# Reading a minibinder interface on a DUF6916 protein

A histidine, able both to pack with its ring and to form hydrogen bonds, sits among the strands and loops of this binding site. The target is a DUF6916 domain-containing protein from Pseudomonadota, and its partner is an 81-residue minibinder with four helices. Every structure and binding effect described here comes from prediction, not measurement.

Target sequence: MTVPTHAALLAAIGQPFVLSTPDGRSVQARLAAAPDGIPMDETYVCYSAIFELPEGVRLPQEVFRITAPNGDAWDLLATPTRPEGVHAMMTAVMHCLRSPIPAEQAGEPHRIT

Starting binder: QLPENFQFKKLSEKDFEKVLKNQFPVMSKKDRKKFFKFIKKHYKFFFGDELDDLSDDEFEKKVLKEQKPFVEVLYYKKNNQ

Predicted starting complex, target first:
Amino acid sequence: MTVPTHAALLAAIGQPFVLSTPDGRSVQARLAAAPDGIPMDETYVCYSAIFELPEGVRLPQEVFRITAPNGDAWDLLATPTRPEGVHAMMTAVMHCLRSPIPAEQAGEPHRIT
Amino acid sequence: QLPENFQFKKLSEKDFEKVLKNQFPVMSKKDRKKFFKFIKKHYKFFFGDELDDLSDDEFEKKVLKEQKPFVEVLYYKKNNQ
């Protein structure tokens, strides 16, 4: 809820996200990758979301409201990272307690009966 | 649309801490001490852009082998100021 899950990011690679500021300005950025990172120990997972900005757009390290195509949104600190060609890249890193079972909304029994 | 010279207000200390608690939660008292040691050693962005103490060899080892997502983020910030 407070951050995107790694599974949600992996499923959304290639899709447009929106990075917004509190004053209502925004830019569309493509989720280019969601790589694994190194957690501090095995009770945690670490992963990132790497966003490709449009050509000619550069952003500082700041907290953005990041909105997925399905409308889910999170406030995430994102930082400029190594550019790719003409595109500046913004990276948000998550370091979360490992969940025993990554549960999607698999418990919708009503649609069967 | 954001212009090329887009500028942000500085985050309040409270907003910054809230976001950090979401992206880097620490669940127990013993994990807090371990987490601060781990973050200070491997994720210096909590302490600003002070990466000038790393040699190029140390940076490549840390970026390539151990701490690529966080160290690369801190390295890019330093190099793009």
């Amino acid at each position: 809820m407070t951050v995107p899950t790694h599974a949600a990011l992996l499923a959304a690679i290639g899709q447009p996200f929106v990075l917004s500021t509190p004053d209502g300005r925004s830019v569309q950025a493509r989720l280019a990758a969601a790589p694994d990172g190194i957690p501090m120990d095995e009770t945690y997972v670490c992963y990132s979301a790497i966003f490709e900005l449009p050509e000619g757009v550069r952003l500082p390290q700041e907290v953005f409201r990041i909105t997925a195509p399905n409308g889910d949104a999170w406030d995430l600190l994102a930082t400029p990272t190594r550019p790719e060609g003409v595109h500046a890249m913004m990276t948000a890193v998550m370091h979360c307690l490992r969940s025993p079972i990554p549960a999607e909304q698999a418990g919708e029994p009503h649609r069967i009966t | 649309q954001l212009p090329e010279n887009f500028q942000f207000k500085k985050l309040s200390e409270k907003d910054f801490e809230k976001v950090l608690k979401n992206q880097f939660p620490v669940m127990s008292k013993k994990d807090r001490k371990k987490f601060f040691k781990f973050i200070k050693k491997h994720y210096k962005f909590f302490f600003g852009d002070e990466l000038d103490d790393l040699s190029d060899d140390e940076f490549e080892k840390k970026v390539l082998k151990e701490q690529k997502p966080f160290v690369e983020v801190l390295y890019y910030k330093k190099n793009n100021q």

Each step makes one or more swaps in the baseline, the best binder so far.

## Helices 1, 2 and 4 and the N-terminal loop

Step 1. Versus the baseline, Leu11Tyr + Gln23Val is predicted to bind worse. The swaps lie in the N-terminal loop and helix 1. Neither design can be placed reliably on the target, so contacts offer no explanation.

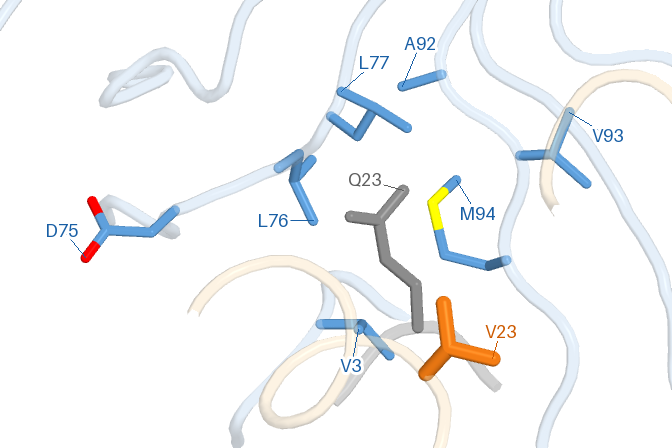
Gln23Val near target Leu76, Leu77 and Val93, with the old side chain gray, the new one orange and target residues blue. These views use one predicted model apiece and draw its polar contacts as dashes; some don't hold up in repeat predictions, and the text doesn't count them.

Step 2. With Phe70Asp, the modelled association seems to hold. Helix 4 trades an aromatic ring for a carboxylate, but the binding geometry stays uncertain and the swap is not kept.

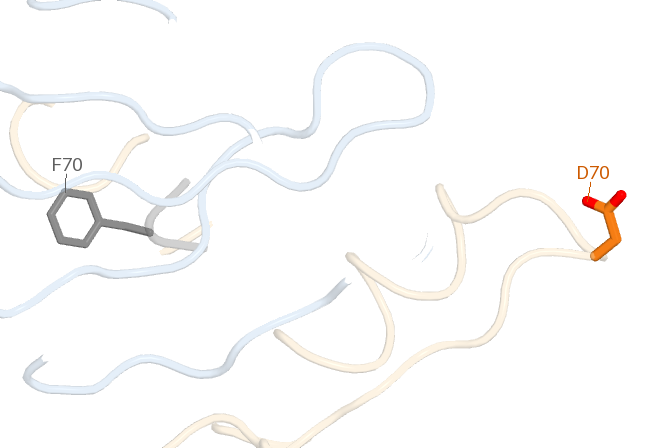
Phe70Asp, with the old binder laid onto the new pose and no target residue near enough to draw.

Step 3. The Gln23Arg + Val73Glu variant shows poorer predicted binding. Helices 1 and 4 each gain a charge, and without a dependable complex we cannot say which matters.

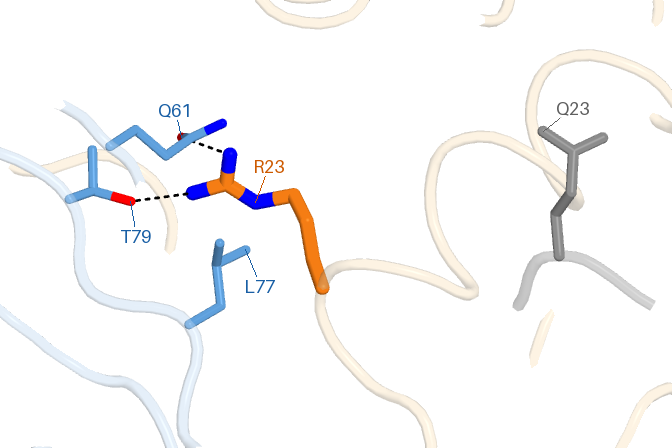
Gln23Arg near target Gln61, Leu77 and Thr79, with the old binder laid onto the new pose.

Step 4. Against the baseline, Lys9His + Phe38Tyr roughly ties on computed affinity. The loop gains an imidazole and the helix 2 ring a hydroxyl. Placement is still unresolved, and the starting design stays.

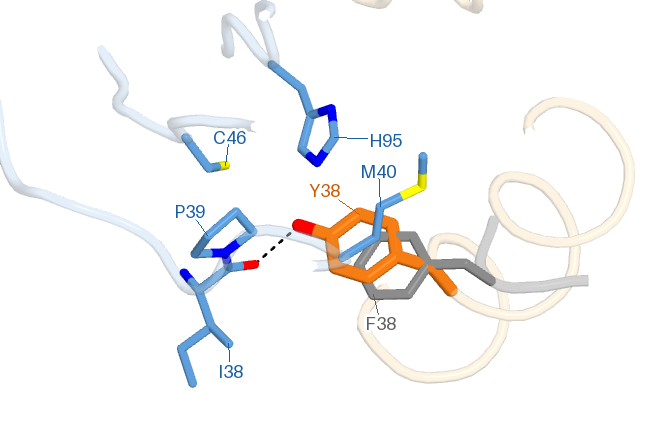
Phe38Tyr beside target Ile38, Pro39 and Met40.

Step 5. Phe8Met + Leu11Val + Glu72Tyr is predicted to bind about as well as the baseline. Both loop positions remain hydrophobic while helix 4 loses a charge. No clear binding mode emerges, and nothing is carried forward.

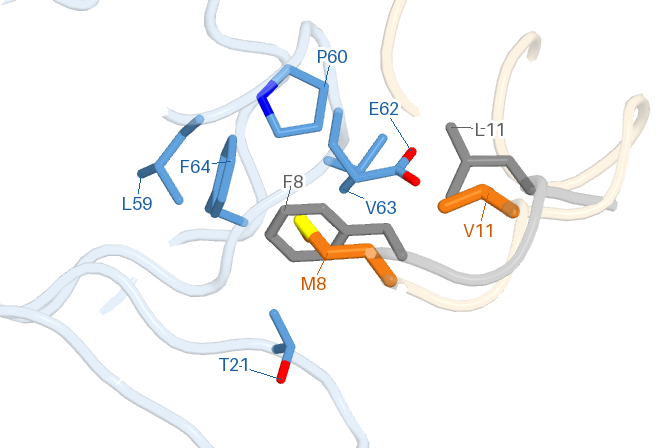
Phe8Met and Leu11Val near target Pro60, Glu62 and Val63.

Step 6. With Lys77Leu, the modelled association seems to improve greatly. The binder now has a credible position, with its new helix 4 leucine against target Ile38. Contact between two aliphatic side chains plausibly helps, though it may not explain so large a gain. This variant becomes the baseline.

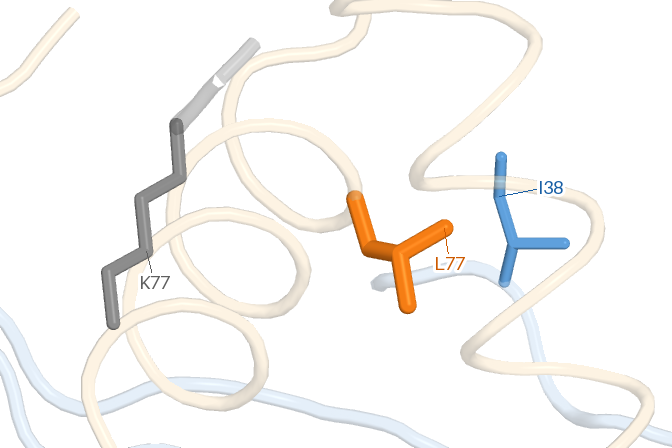
Lys77Leu beside target Ile38, with the old binder laid onto the new pose.

## Helix 2 and the end of helix 4

Step 7. The Asp31Leu + Glu66Asp + Asn80Tyr variant shows poorer predicted binding. In helix 2, Asp31 rests against target Met40 and Tyr44 and hydrogen-bonds to the tyrosine. Leucine only grazes them, and binder Met27 also loses its backbone bond to Tyr44. Binder position 66, in helix 3, has no lasting contact either way, while the new Tyr80 meets target Ile38. The lost hydrogen bonds may outweigh that added packing.

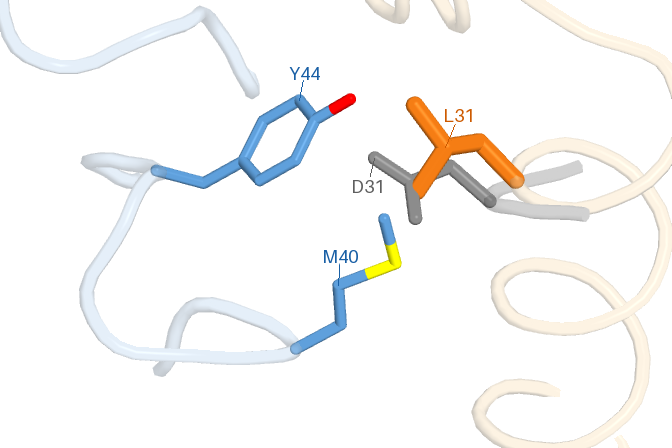
Asp31Leu beside target Met40 and Tyr44.

Step 8. Against the baseline, Leu11Pro + Lys78Glu loses on computed affinity. Binder Leu11 lies against target Val63, whereas proline merely brushes target Gln61. In helix 4, Lys78 reaches target Ile50 and Thr91, while glutamate meets Ser48 instead. Binder Asn22 also loses hydrogen bonds to target Thr2 and Asp75. Either swap could be responsible.

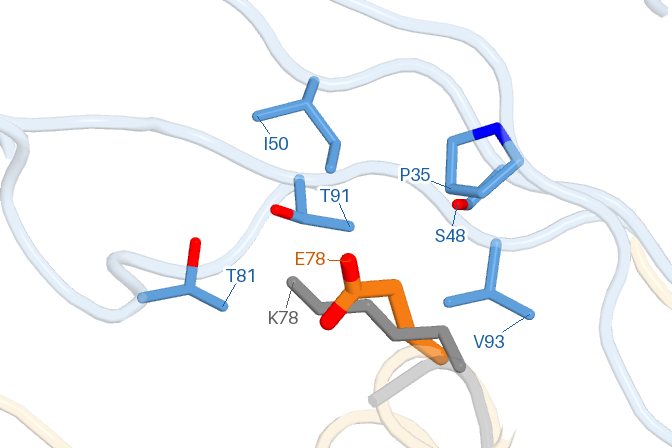
Lys78Glu among target Ser48, Ile50 and Thr91.

Step 9. Versus the baseline, Phe8Leu + Phe38Val + Lys78Thr is expected to bind worse. Binder position 8 keeps its contact with target Gln61, and position 78 shifts to target Ser48 and Val93. Binder Phe38 spans target Ile38, Pro39 and Met40, but valine reaches only the methionine. Reduced cover of this hydrophobic loop is one possible cause.

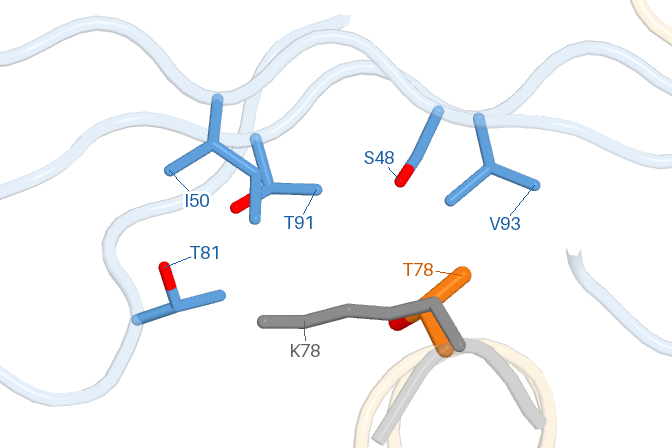
Lys78Thr among target Ser48, Ile50, Thr91 and Val93.

Step 10. With Asp31Glu, the modelled association seems to deteriorate. Glutamate keeps the charge and the hydrogen bond to target Tyr44, but loses the packing against that residue and Met40. The backbone bond from binder Met27 to Tyr44 goes too. Charge alone appears insufficient here, and aspartate's shorter reach probably fits better.

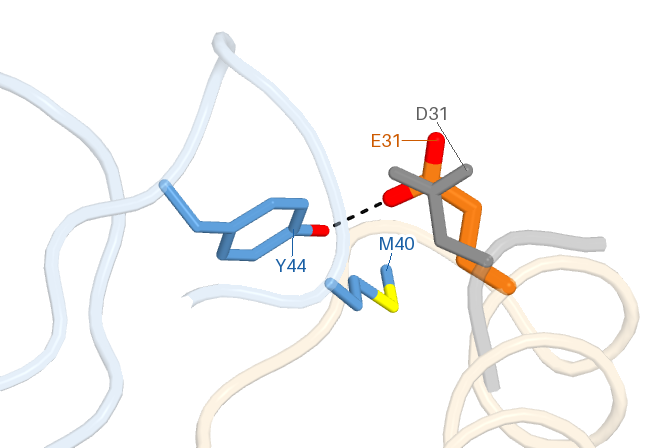
Asp31Glu beside target Met40 and Tyr44.

Step 11. The His42Glu + Lys78Ala variant shows better predicted binding and becomes the baseline. Position 42, in helix 2, has no persistent target contact before or after. The alanine gives up lysine's packing against target Ile50 and Thr91 and only skims Pro35 and Ser48. Contacts do not explain this gain. Both swaps make the binder less positive, but that explanation is untested.

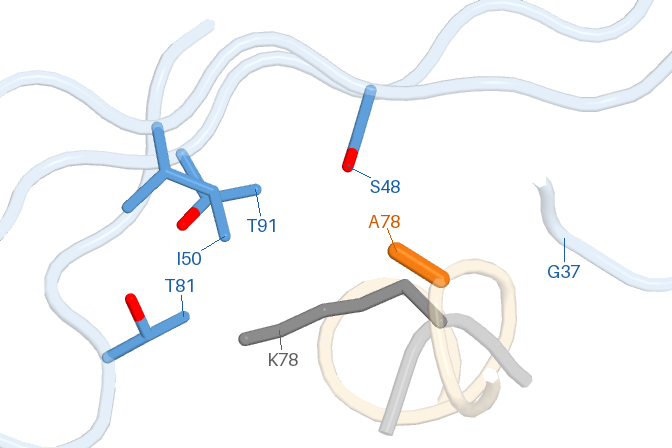
Lys78Ala among target Ser48, Ile50 and Thr91.

## Helix 1 and the loop after it

Step 12. Against the baseline, Leu11Met + Pro25Asn loses on computed affinity. Binder position 11 moves from target Val63 to target Leu77, and loop position 25 from target Cys96 to Leu97. Binder Met27 loses its contacts with target Tyr44 and Leu97. The loop may sit less well, although neither swap is tested alone.

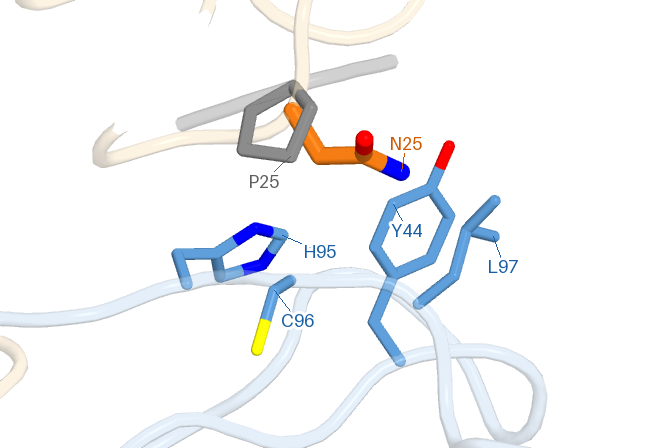
Pro25Asn near target Tyr44, His95, Cys96 and Leu97.

Step 13. Versus the baseline, Gln23Gly + Asn80Thr is predicted to bind far worse. Binder Gln23 nestles against target Leu76 and Leu77, its side chain hydrogen-bonds to the backbone of target Leu77 and Val93, and its main chain pairs with target His95. Binder Asn80 only grazes target Asp36 and Gly37. The variant can no longer be placed reliably. Losing the glutamine is the likelier cause, since an amide can both donate to and accept from exposed strand backbone.

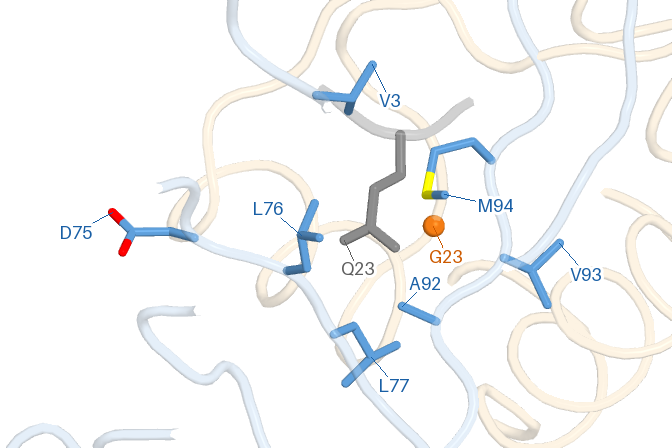
Gln23Gly near target Leu76, Leu77 and Val93, with the variant laid onto the earlier design's pose.

Step 14. With Leu11Trp + Phe24Ser, the modelled association seems to deteriorate sharply. In helix 1, Phe24 covers target Val93 and His95, while serine scarcely reaches the histidine. The tryptophan contacts target Gln61 and Leu77 in place of Val63. Removing a broad ring from the strand's surface is probably costly, though the bulky tryptophan may contribute.

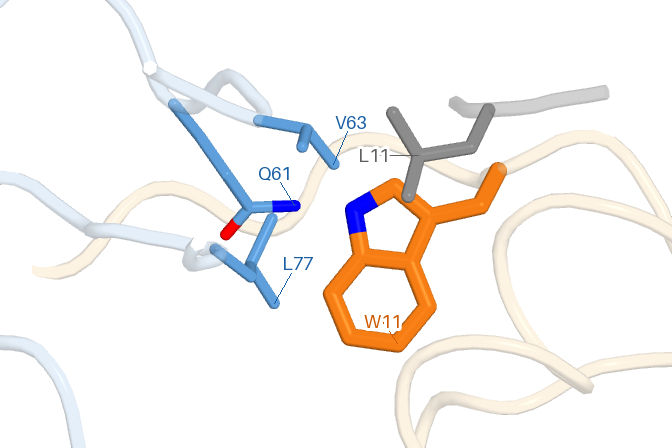
Leu11Trp among target Gln61, Val63 and Leu77.

Step 15. The Phe24Leu + Met27Ile + Asn80His variant shows far poorer predicted binding. Leucine retains contact with target His95 but loses Val93. Isoleucine keeps target Leu97 but lacks the backbone bond to target Tyr44, and the new histidine meets target Ile38. Together with step 14, this suggests that binder position 24 needs a ring's breadth, though neither step isolates it.

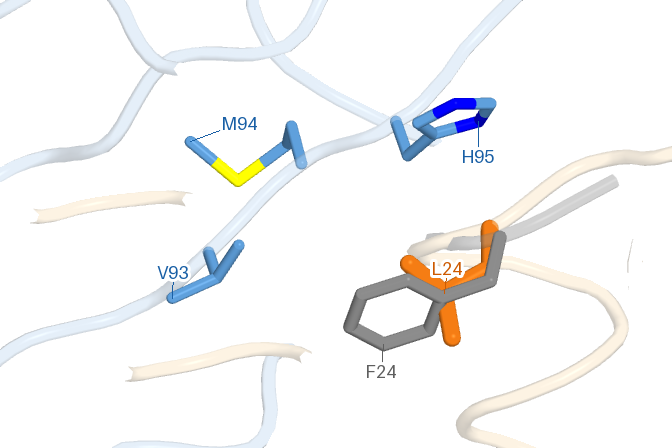
Phe24Leu beside target Val93, Met94 and His95.

## Contacts along the target's loops

Step 16. Against the baseline, Phe38Met loses on computed affinity. The binder's ring lies against target Pro39 and Met40, whereas methionine keeps only Met40. Contacts gained elsewhere do not compensate. Aromatic rings stack well on proline, an interpretation that also fits the valine of step 9 and the tolerated tyrosine of step 4.

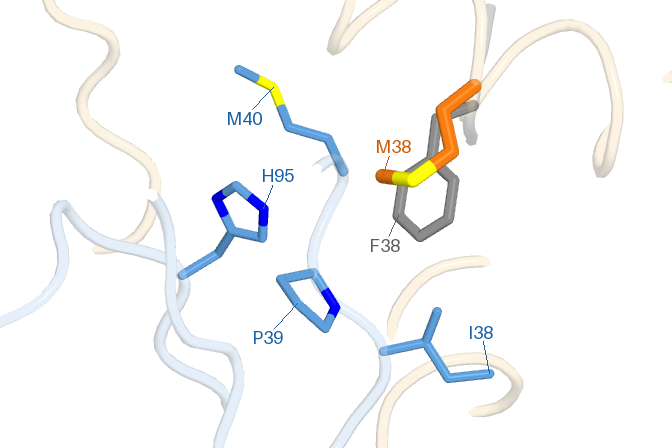
Phe38Met beside target Ile38, Pro39, Met40 and His95.

Step 17. Versus the baseline, Lys9His + Pro25Gly + Leu77Lys is predicted to bind better, and all three swaps are kept. Binder His9 preserves a backbone bond to target Gln61 and replaces lysine's salt bridge to target Glu62 with a hydrogen bond and packing. Binder Gly25 gives up proline's contact with target Cys96, but its backbone bonds to target Tyr44 and the main chain of His95. Glycine's flexibility and free NH may permit this. Binder Met27, meanwhile, lets go of target Tyr44 and Leu97.

The binder's Leu77, by now only brushing target Gly37 and Ile38, returns to lysine, which hydrogen-bonds to the Ile38 backbone. Leucine's advantage in step 6 may therefore depend on the surrounding sequence. No single swap can be credited here.

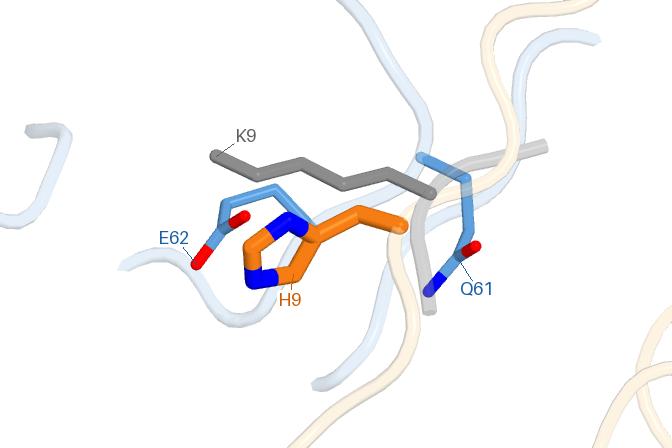
Lys9His beside target Gln61 and Glu62.

## The whole interface

The step 17 design is the best overall, with far better predicted binding than the start. It differs from the start by Lys9His + Pro25Gly + His42Glu + Lys78Ala, and its interface is modelled with confidence.

Final binder: QLPENFQFHKLSEKDFEKVLKNQFGVMSKKDRKKFFKFIKKEYKFFFGDELDDLSDDEFEKKVLKEQKPFVEVLYYKANNQ

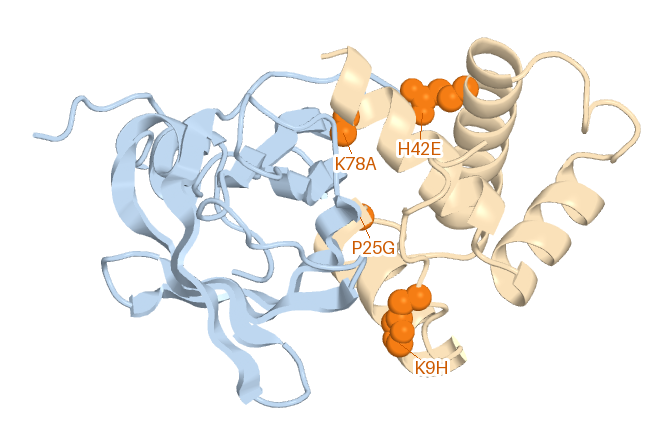
The final complex, with the target pale blue, the binder pale orange and side chains that differ from the start as orange spheres.

At the target's strands, the predictions favor backbone hydrogen bonding beside hydrophobic cover. Binder Gln23 offers an amide to the backbone of target Leu77 and Val93, Phe24 lays a ring over target Val93 and His95, and Gly25 brings its main chain to target Tyr44 and His95. Around target Pro39, Met40 and Tyr44, they favor an aromatic ring at binder position 38 and a short carboxylate at 31. Single swaps support both choices, although Asp31 is not among the final design's steady contacts.

At the edges, the favored binder sets His9 against target Glu62, the aliphatic Leu11 against target Val63 and the small Ala78 against target Thr91, all judged only in combination. Binder position 77 can meet target Ile38 with leucine or lysine, depending on context.

The predictions argue against replacing the binder's amide at 23, removing its rings at 24 or 38, or lengthening its acid at 31. More tentatively, they also disfavor proline, methionine or large aromatics at binder position 11.